Designing a minibinder against bacterial ribosomal protein uL24

The site considered here on uL24, a protein of the bacterial large ribosomal subunit, poses a problem of mixed chemistry. A small nonpolar patch lies among flexible lysine and arginine side chains and loops with exposed backbone groups. A binder must cover the patch while compensating the surrounding polar groups for the water they lose.

Target sequence: MAARIRKGDEVVVISGSDKGKKGKILAIFAEDGKVVVEGVNVKKRHRKATQQSEGAIISKEAPLHACKVMPVDPKTGKGTRVSFKSENGKAVKDAKGQPIRLAKSGETIPYAARETAVAAKEA

Starting binder sequence: SSAAFRLMEEAKRKYEPELDELEADDDGYREFYSLLGRFADFLDEEEDDEPPITRAEFERRMQRLLRRERARLARRRAA

In silico complex, binder last:
């Protein structure tokens, strides 16, 4: 089954203390249905001093339920329901073989371009 | 937790098709996902700025959302 969100996607938080914040998905924990979003659900904790380092206050994004985020519609800038383009009952895929994701507005929701973006930049 | 994830998936399977049939806009879906998130917080015993909601409260609010969406669609078709 195609997933509505992928690592690297721009998402917006729709509930909770971080409502309205946007960020990229840093990780997906599929077994728990949770995601880590850059700059979202940041927790502070005290790292104990060790023989090799001093104690510190560490800020790190904690996982949150995936249902608390929605992909951002590139046209509206707001969270949107994802659908998957299909023709004749079959998913339409992009050049990389990934399903084409559509926002409610009809706009295509792009995938994060990791390896291809790096290659294009160096060319 | 696994139990929270399973219940969230059950709720999505139950309610997303209903919202699709009612031609909900993104505000309707955002409200649905917001309710799911607050219910998930209750199941995981987590705190957030918005209070967690129990399963009973989630179901009551879902029925209110669906009633509102049904009324909206009926008015649109009558116009």
């Amino acid at each position: 089954m195609a997933a509505r969100i992928r690592k690297g996607d721009e998402v917006v938080v729709i509930s909770g203390s971080d409502k309205g914040k946007k960020g990229k998905i840093l990780a997906i924990f599929a077994e728990d249905g949770k995601v880590v979003v850059e700059g979202v659900n940041v927790k502070k904790r005290h790292r104990k001093a060790t023989q090799q380092s001093e104690g510190a206050i560490i800020s790190k994004e904690a996982p949150l339920h995936a249902c608390k985020v929605m992909p951002v519609d590139p046209k509206t800038g707001k969270g949107t329901r994802v659908s998957f383009k299909s023709e004749n009952g079959k998913a339409v895929k992009d050049a990389k073989g990934q399903p084409i994701r559509l926002a409610k507005s009809g706009e295509t929701i792009p995938y994060a371009a990791r390896e291809t973006a790096v290659a294009a930049k160096e060319a | 937790s696994s139990a929270a994830f399973r219940l969230m998936e059950e709720a999505k399977r139950k309610y997303e098709p209903e919202l699709d049939e009612l031609e909900a806009d993104d505000d309707g879906y955002r409200e649905f996902y917001s309710l799911l998130g607050r219910f998930a917080d209750f199941l995981d015993e987590e705190e957030d700025d918005e209070p967690p909601i129990t399963r009973a409260e989630f179901e009551r609010r879902m029925q209110r959302l669906l009633r509102r969406e049904r009324a909206r669609l009926a008015r649109r078709r009558a116009a």

The binder has three helices and meets the target through the first two and the loops that follow them. All structures and outcomes are computed, and no statement about binding has been tested by experiment. Each variant is made from, and compared with, the best design so far, called the template. Substitutions are always in the binder, and residues of uL24 are marked as the target's.

1. Glu18→Arg + Asp26→Gly alters a helix 1 residue with no steady contact and a helix 2 aspartate that touches target Lys104 and hydrogen-bonds to target Thr80 and the Arg81 backbone. The change is predicted to enhance affinity and is carried forward. Gly26 only grazes target Lys104, but binder Arg30 now rests against target Lys78 and Gly79. Removing the aspartate may let the helix settle against this loop, although neither substitution is tested alone.

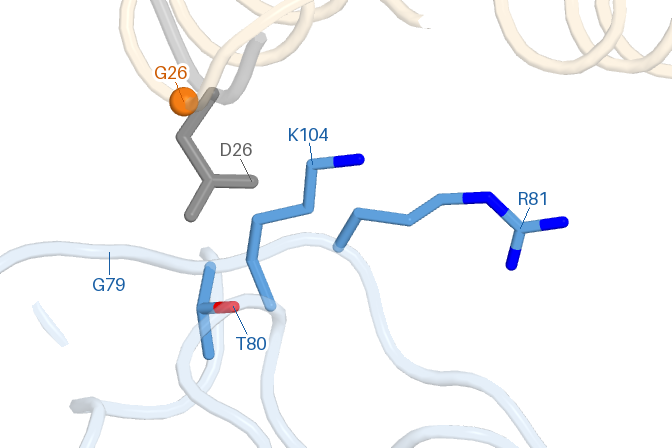
Asp26→Gly beside target Gly79, Thr80, Arg81 and Lys104, with the old side chain gray, the new orange and target residues blue. These views use one predicted model apiece and draw its polar contacts as dashes; the text counts only contacts that most of the models share.

2. Asp44→Thr + Glu50→Asp + Arg61→Glu changes a helix 2 aspartate bonded to target Lys34 and His65, a loop glutamate bonded to target Lys19 and the Gly16 backbone, and a noncontacting helix 3 arginine. The set improves predicted binding and enters the template. The salt bridges at positions 44 and 50 go, but their hydrogen bonds remain. Thr44 also lies against target His65, which gains a hydrogen bond from binder Glu46, so a better fit around this histidine may outweigh the lost charge pairs.

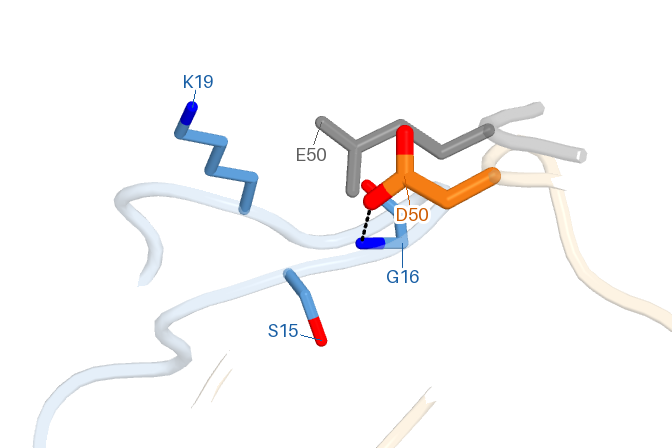
Glu50→Asp beside target Ser15, Gly16 and Lys19.

3. Ala24→Val + Ser34→Asp replaces a loop alanine whose backbone hydrogen-bonds to target Lys104 and a helix 2 serine that grazes target Ile14 and Ser15. The variant is expected to bind far less avidly than the template and is dropped. Asp34 hydrogen-bonds to target Ser15, but the backbone bond at position 24 disappears, as does the salt bridge from binder Glu16 to target Arg81. Valine may distort the loop, or a carboxylate may be poorly solvated beside the isoleucine.

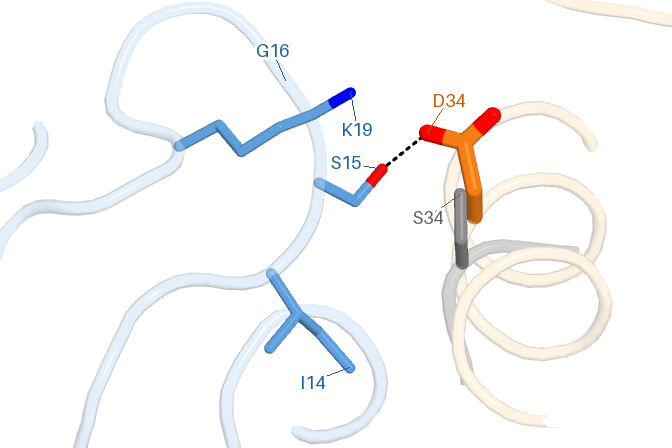
Ser34→Asp beside target Ile14, Ser15, Gly16 and Lys19.

4. Asp20→Glu + Asp25→Glu + Ser34→Asp lengthens a helix 1 salt-bridge partner of target Arg81 and a loop residue near target Lys104, and again replaces the serine beside target Ile14. Introducing them is predicted to lower binding sharply, and the template stands. No reliable complex emerges, so new contacts cannot be read. The recurrence of Asp34 casts suspicion on it without isolating it.

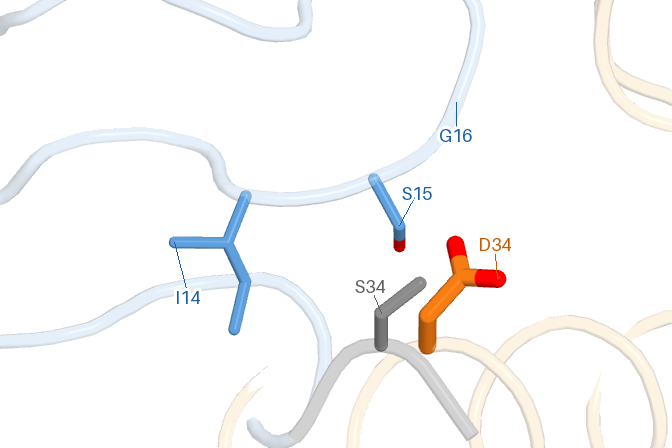
Ser34→Asp with target Ile14, Ser15 and Gly16.

5. Ala40→Tyr + Asp49→Asn enlarges a helix 2 alanine lying against target His65 and neutralizes a loop aspartate touching target Gly16 and Ser17. The pair strongly disfavors modelled binding and is not kept. The binder can no longer be placed with confidence. The ring may not fit where a methyl group sat, and losing an acid may weaken attraction to the basic surface.

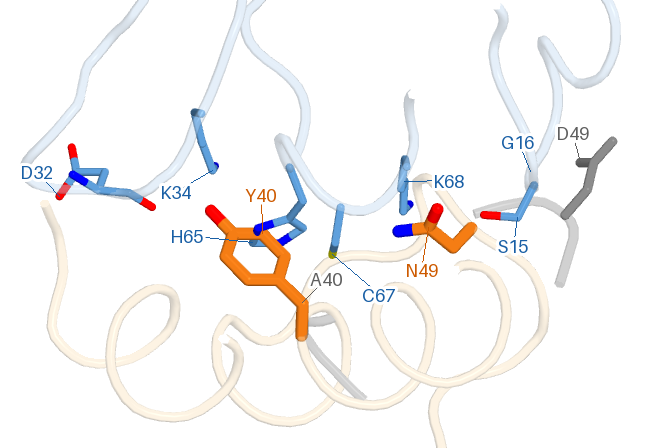
Ala40→Tyr + Asp49→Asn laid onto the template's pose, with target Ser15, Gly16, His65 and Cys67.

6. Glu21→Ala + Asp50→Glu removes a noncontacting helix 1 acid and restores glutamate where aspartate hydrogen-bonds to the target's Gly16 backbone. The prediction is a large regression from the template, which is retained. Glu50 only brushes target Ser15 and Gly16, and distant contacts with target Lys104 and Met70 lapse. Glutamate made the backbone bond in the starting design, so length alone does not explain the loss; the context or Ala21 may matter.

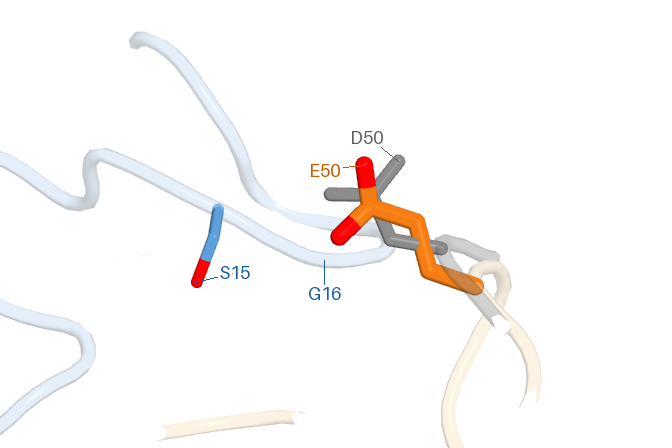
Asp50→Glu beside target Ser15 and Gly16.

7. Phe5→Ala + Ser34→Ala trims a helix 1 ring resting on target Asp32 and Gly33 and removes the hydroxyl near target Ile14 and Ser15. This is computed to be an affinity-enhancing change, and it becomes the template. Ala5 still touches target Asp32, and Ala34 remains in slight contact. No new contact explains the gain, though alanine favors helices and a phenyl ring may be a poor match for this acidic edge.

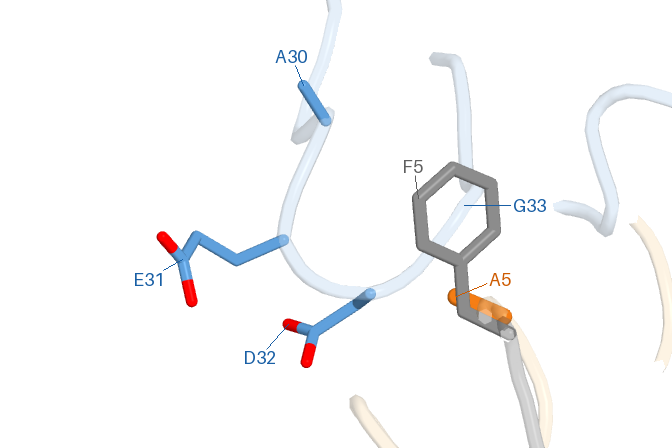
Phe5→Ala beside target Ala30, Glu31, Asp32 and Gly33.

8. Phe39→Arg + Ala74→Arg changes residues in helices 2 and 3, neither in steady contact with the target. The pair severely impairs predicted binding and is discarded. The arginines make no steady contact either, yet the binder shifts and loses contacts with target Asp32, Met70 and Lys104. Phe39 may support the binder's own fold, or the added positive charge may be unwelcome near a basic site.

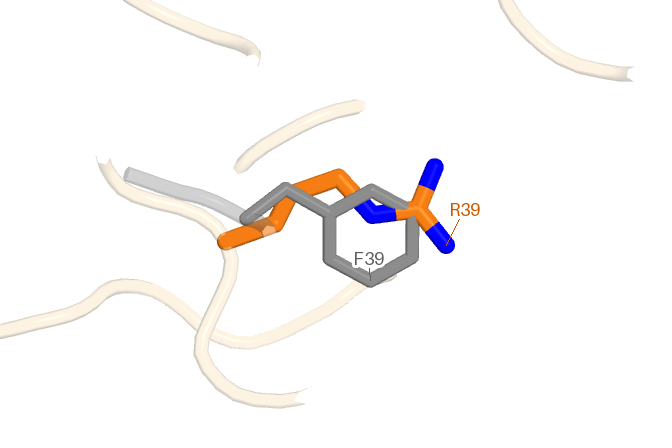
Phe39→Arg, with the old binder laid onto the new pose and no target residue near enough to draw.

9. Tyr33→Glu + Leu36→Met + Ala40→Tyr remodels helix 2, where Tyr33 covers target Arg4, Ile14, Cys67 and Met70, Leu36 meets target Cys67, and Ala40 meets target His65. The variant is expected to bind far less avidly and is set aside. Its position on the target is uncertain. A charge on the nonpolar patch and renewed crowding at position 40 are both plausible causes.

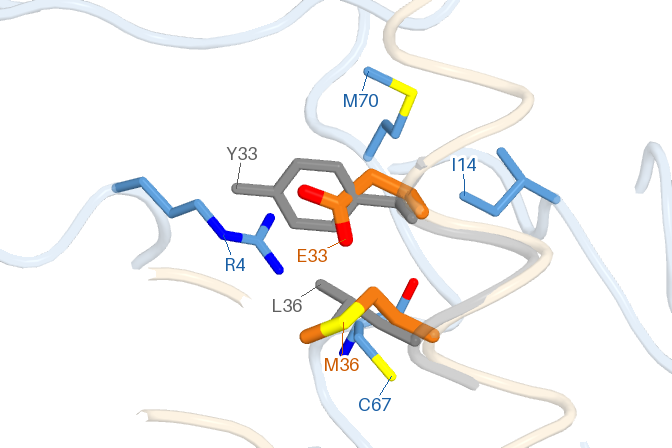
Tyr33→Glu + Leu36→Met with target Arg4, Ile14, Cys67 and Met70.

10. Ala5→Glu + Tyr33→Arg replaces the alanine touching target Asp32 and the tyrosine over the nonpolar patch. Introducing both greatly lowers predicted binding, and neither is kept. Arg33 touches target Ile14 and Cys67 and hydrogen-bonds to the backbone of target Ala66, Cys67 and Val69, but no longer covers target Arg4 or Met70. These bonds may not repay the loss of the ring, while Glu5 may be repelled by target Glu31 and Asp32.

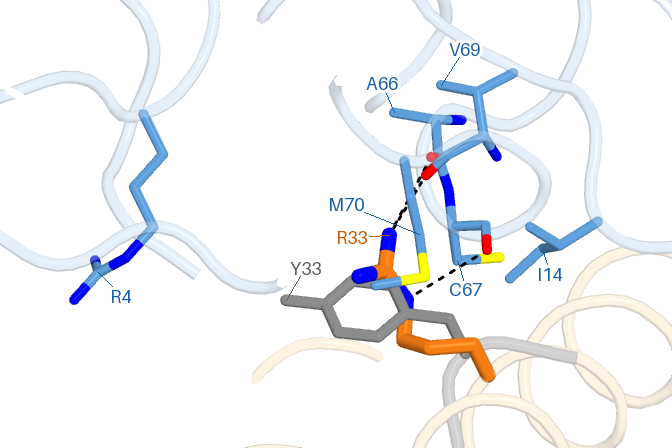
Tyr33→Arg among target Arg4, Ile14, Ala66, Cys67, Val69 and Met70.

11. Arg30→Lys + Leu36→Ile changes a helix 2 arginine that lies on target Ile14, Met70 and Lys78 and bonds to the target's Gly79 backbone, together with the leucine on target Cys67. The pair strongly disfavors computed binding and is rejected. Lys30 makes only slight contacts and lacks the hydrogen bond. Ile36 still meets target Cys67, but binder Tyr33 leaves target Arg4 and Cys67. Losing the guanidinium group and adding a β-branch may together loosen the center of the interface.

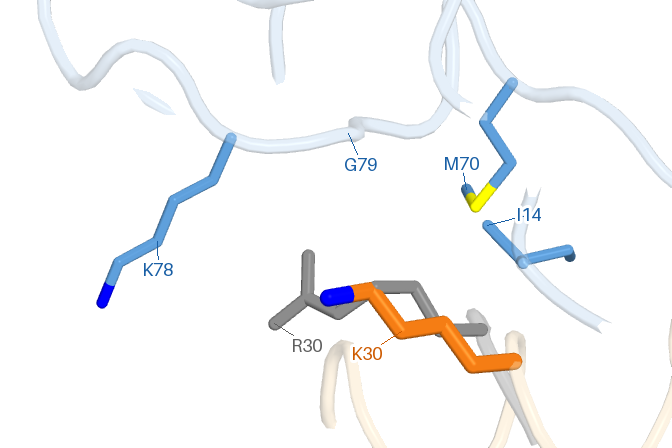
Arg30→Lys beside target Ile14, Met70, Lys78 and Gly79.

12. Asp25→Glu + Tyr29→Arg extends the loop acid near target Lys104 and replaces a helix 2 tyrosine lying against target Arg81 and Lys104. The modelled result is a large regression, so the template is unchanged. Glu25 gains a salt bridge to target Lys104, but Arg29 sits beside target Arg81, which loses its bridge to binder Glu16. Repulsion between the arginines probably outweighs the new pairing.

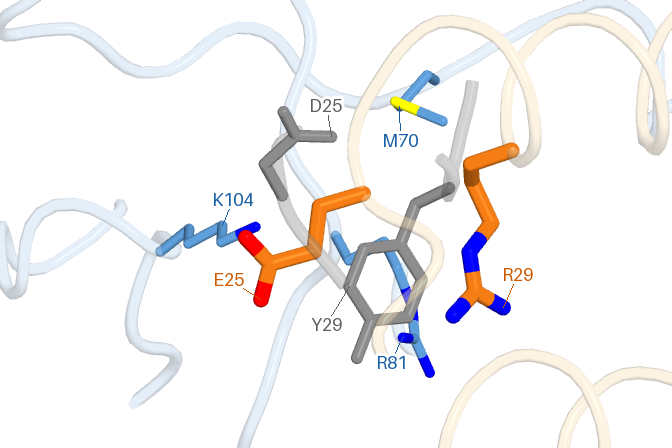
Asp25→Glu + Tyr29→Arg beside target Met70, Arg81 and Lys104.

13. Tyr29→Gln + Arg30→His replaces the same tyrosine and the arginine reaching across target Ile14 and Met70 to Gly79. The change is predicted to reduce affinity greatly and is not adopted. Gln29 keeps target Arg81 but not Lys104, while His30 keeps target Ile14, Met70 and the Gly79 bond but not Lys78. Binder Ala24 also loses its bond to target Lys104, suggesting that these smaller side chains hold this end of the site less well.

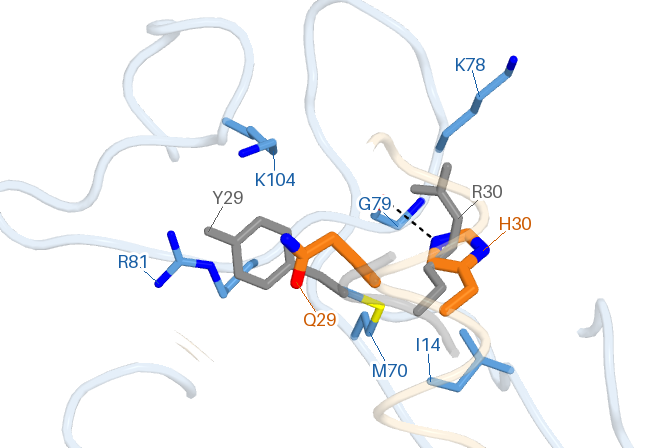
Tyr29→Gln + Arg30→His among target Ile14, Met70, Lys78, Gly79, Arg81 and Lys104.

14. Ser2→Asp + Arg30→Lys changes a helix 1 serine that brushes target Glu31 and Asp32, and again the arginine bonded to target Gly79. The pair impairs predicted binding and is dropped. Asp2 remains marginal, whereas Lys30 loses the hydrogen bond and close packing, and binder Tyr33 leaves target Met70. This again implicates lysine, and the milder loss hints that Ile36 adds to the damage in variant 11.

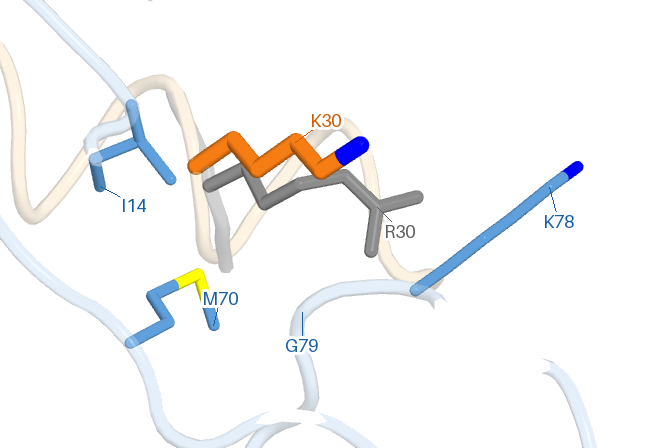
Arg30→Lys with target Ile14, Met70, Lys78 and Gly79.

15. Gly37→Lys + Asp48→Tyr replaces a helix 2 glycine close to target Cys67 and Lys68, and a loop aspartate that touches target Gly16, hydrogen-bonds to target Ser17 and pairs with target Lys68. The variant is expected to bind far less avidly than the template, which stays. No dependable arrangement is found. Tyrosine cannot supply the salt bridge, and Lys37 may bring both crowding and repulsion.

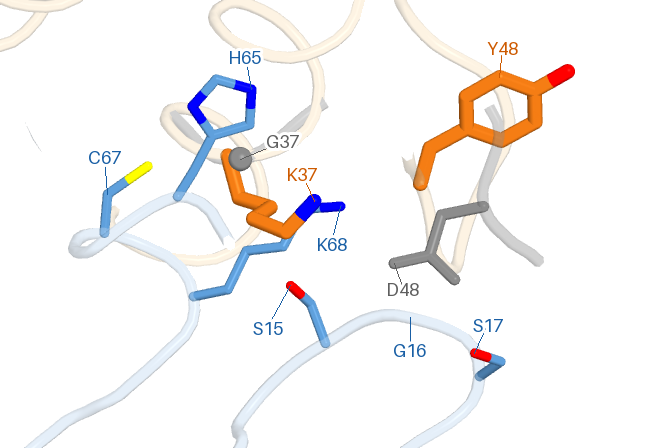
Gly37→Lys + Asp48→Tyr laid onto the template's pose, with target Gly16, Ser17, Cys67 and Lys68.

16. Tyr33→Ile + Asp50→His replaces the tyrosine on the nonpolar patch and the aspartate bonded to target Gly16. Introducing them is computed to lower binding steeply, and neither is retained. Ile33 reaches only target Ile14, and His50 makes no lasting contact. Hydrophobicity without the ring's breadth may be insufficient, although the lost loop bond could also contribute.

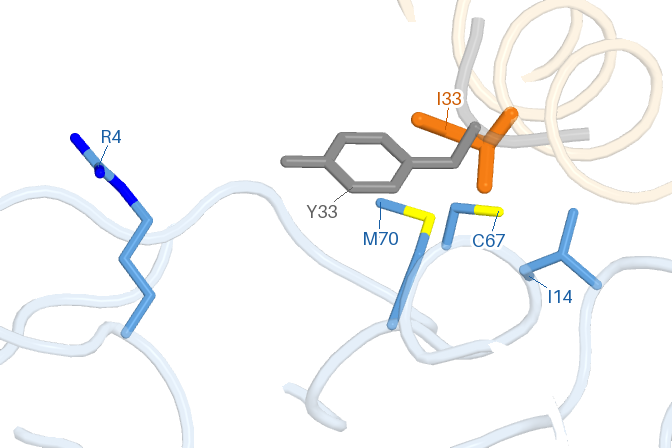
Tyr33→Ile with target Arg4, Ile14, Cys67 and Met70.

17. Ala40→Lys + Asp48→Glu + Asp49→Ala changes the alanine against target His65, the aspartate bonded to target Ser17 and Lys68, and its neighbor resting on target Ser17. The set strongly disfavors predicted binding and is discarded. The modelled complex is too uncertain to assign contacts. Bulk at position 40 is again suspect, as is disturbance of the acidic loop.

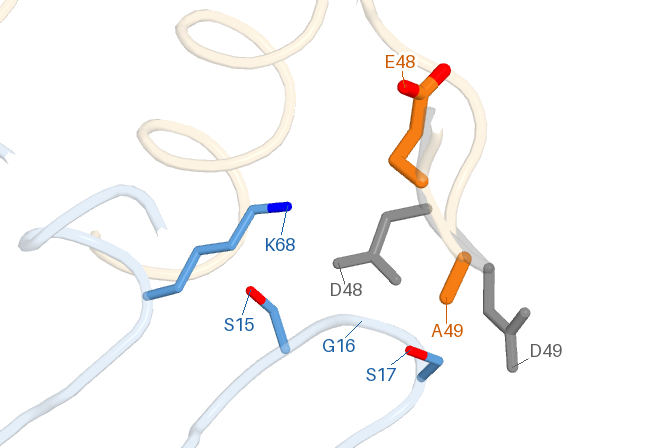
Asp48→Glu + Asp49→Ala laid onto the template's pose, with target Ser15, Gly16, Ser17 and Lys68.

18. Ser1→Tyr + Glu16→Asp + Glu46→Lys alters the terminal serine near target Glu31 and Asp32, a helix 1 glutamate paired with target Arg81, and a loop glutamate bonded to target Lys34 and His65. The prediction is a large regression, and the template stands. Tyr1 gains contact with target Ala30, but Asp16 scarcely reaches target Arg81, and Lys46 faces the like charge of target Lys34. The lost salt bridges probably dominate.

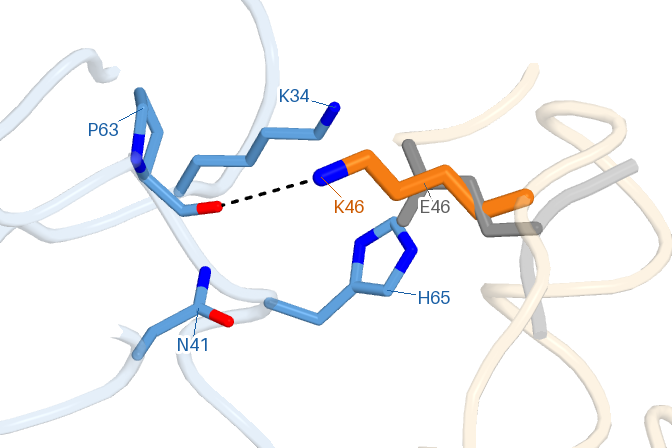
Glu46→Lys beside target Lys34, Asn41, Pro63 and His65.

19. Phe32→Leu + Gln63→Arg + Ala74→Arg changes residues in helices 2 and 3 that make no steady target contact. The change is predicted to be about affinity-neutral and is not carried forward. The new residues likewise stay off the target. Tolerance of Arg74 here suggests that Phe39→Arg is the more damaging substitution in variant 8.

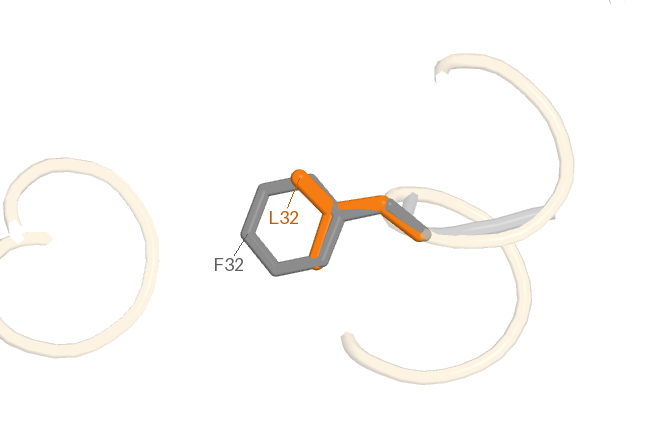
Phe32→Leu, with no target residue near enough to draw.

The best design is variant 7, which carries Phe5→Ala + Glu18→Arg + Asp26→Gly + Ser34→Ala + Asp44→Thr + Glu50→Asp + Arg61→Glu. It is predicted to bind far better than the starting design, and its interface is modelled with confidence.

Final binder sequence: SSAAARLMEEAKRKYEPRLDELEADGDGYREFYALLGRFADFLTEEEDDDPPITRAEFEREMQRLLRRERARLARRRAA

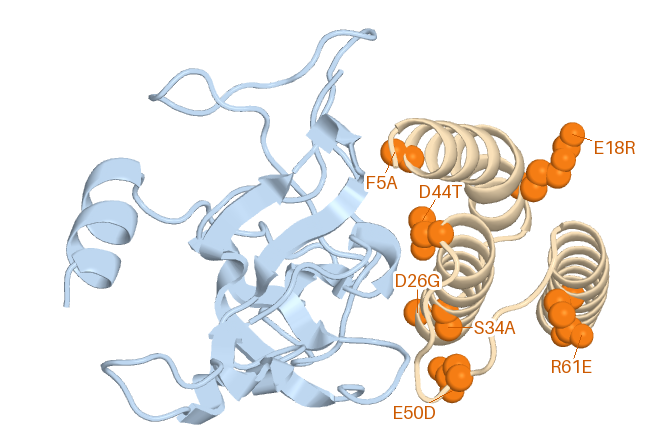
The final complex, with the target pale blue, the binder pale orange and side chains that differ from the start as orange spheres.

Because substitutions always come in groups, preferences at single positions remain inferences. At the center, the predictions favor broad or long side chains on helix 2: Tyr33 over target Ile14, Cys67 and Met70, Leu36 on target Cys67, Arg30 reaching the target's Gly79 backbone, and an uncharged Tyr29 against target Arg81 and Lys104. Small residues are favored at binder positions 5, 24, 26, 34, 37 and 40, with threonine at 44 against target His65.

Around this center, the predictions favor acids of suitable reach: Glu16 and Asp20 for target Arg81, Glu46 for target Lys34, Asp41 and Asp48 for target Lys68, and the aspartates at 48 to 50 along target Gly16 and Ser17. They argue against bulk at position 40, charge at 33 or 34, lysine at 30, cations at 29 or 46, and arginine in place of Phe39. A new hydrogen bond or salt bridge is not predicted to help when established contacts are lost along the way.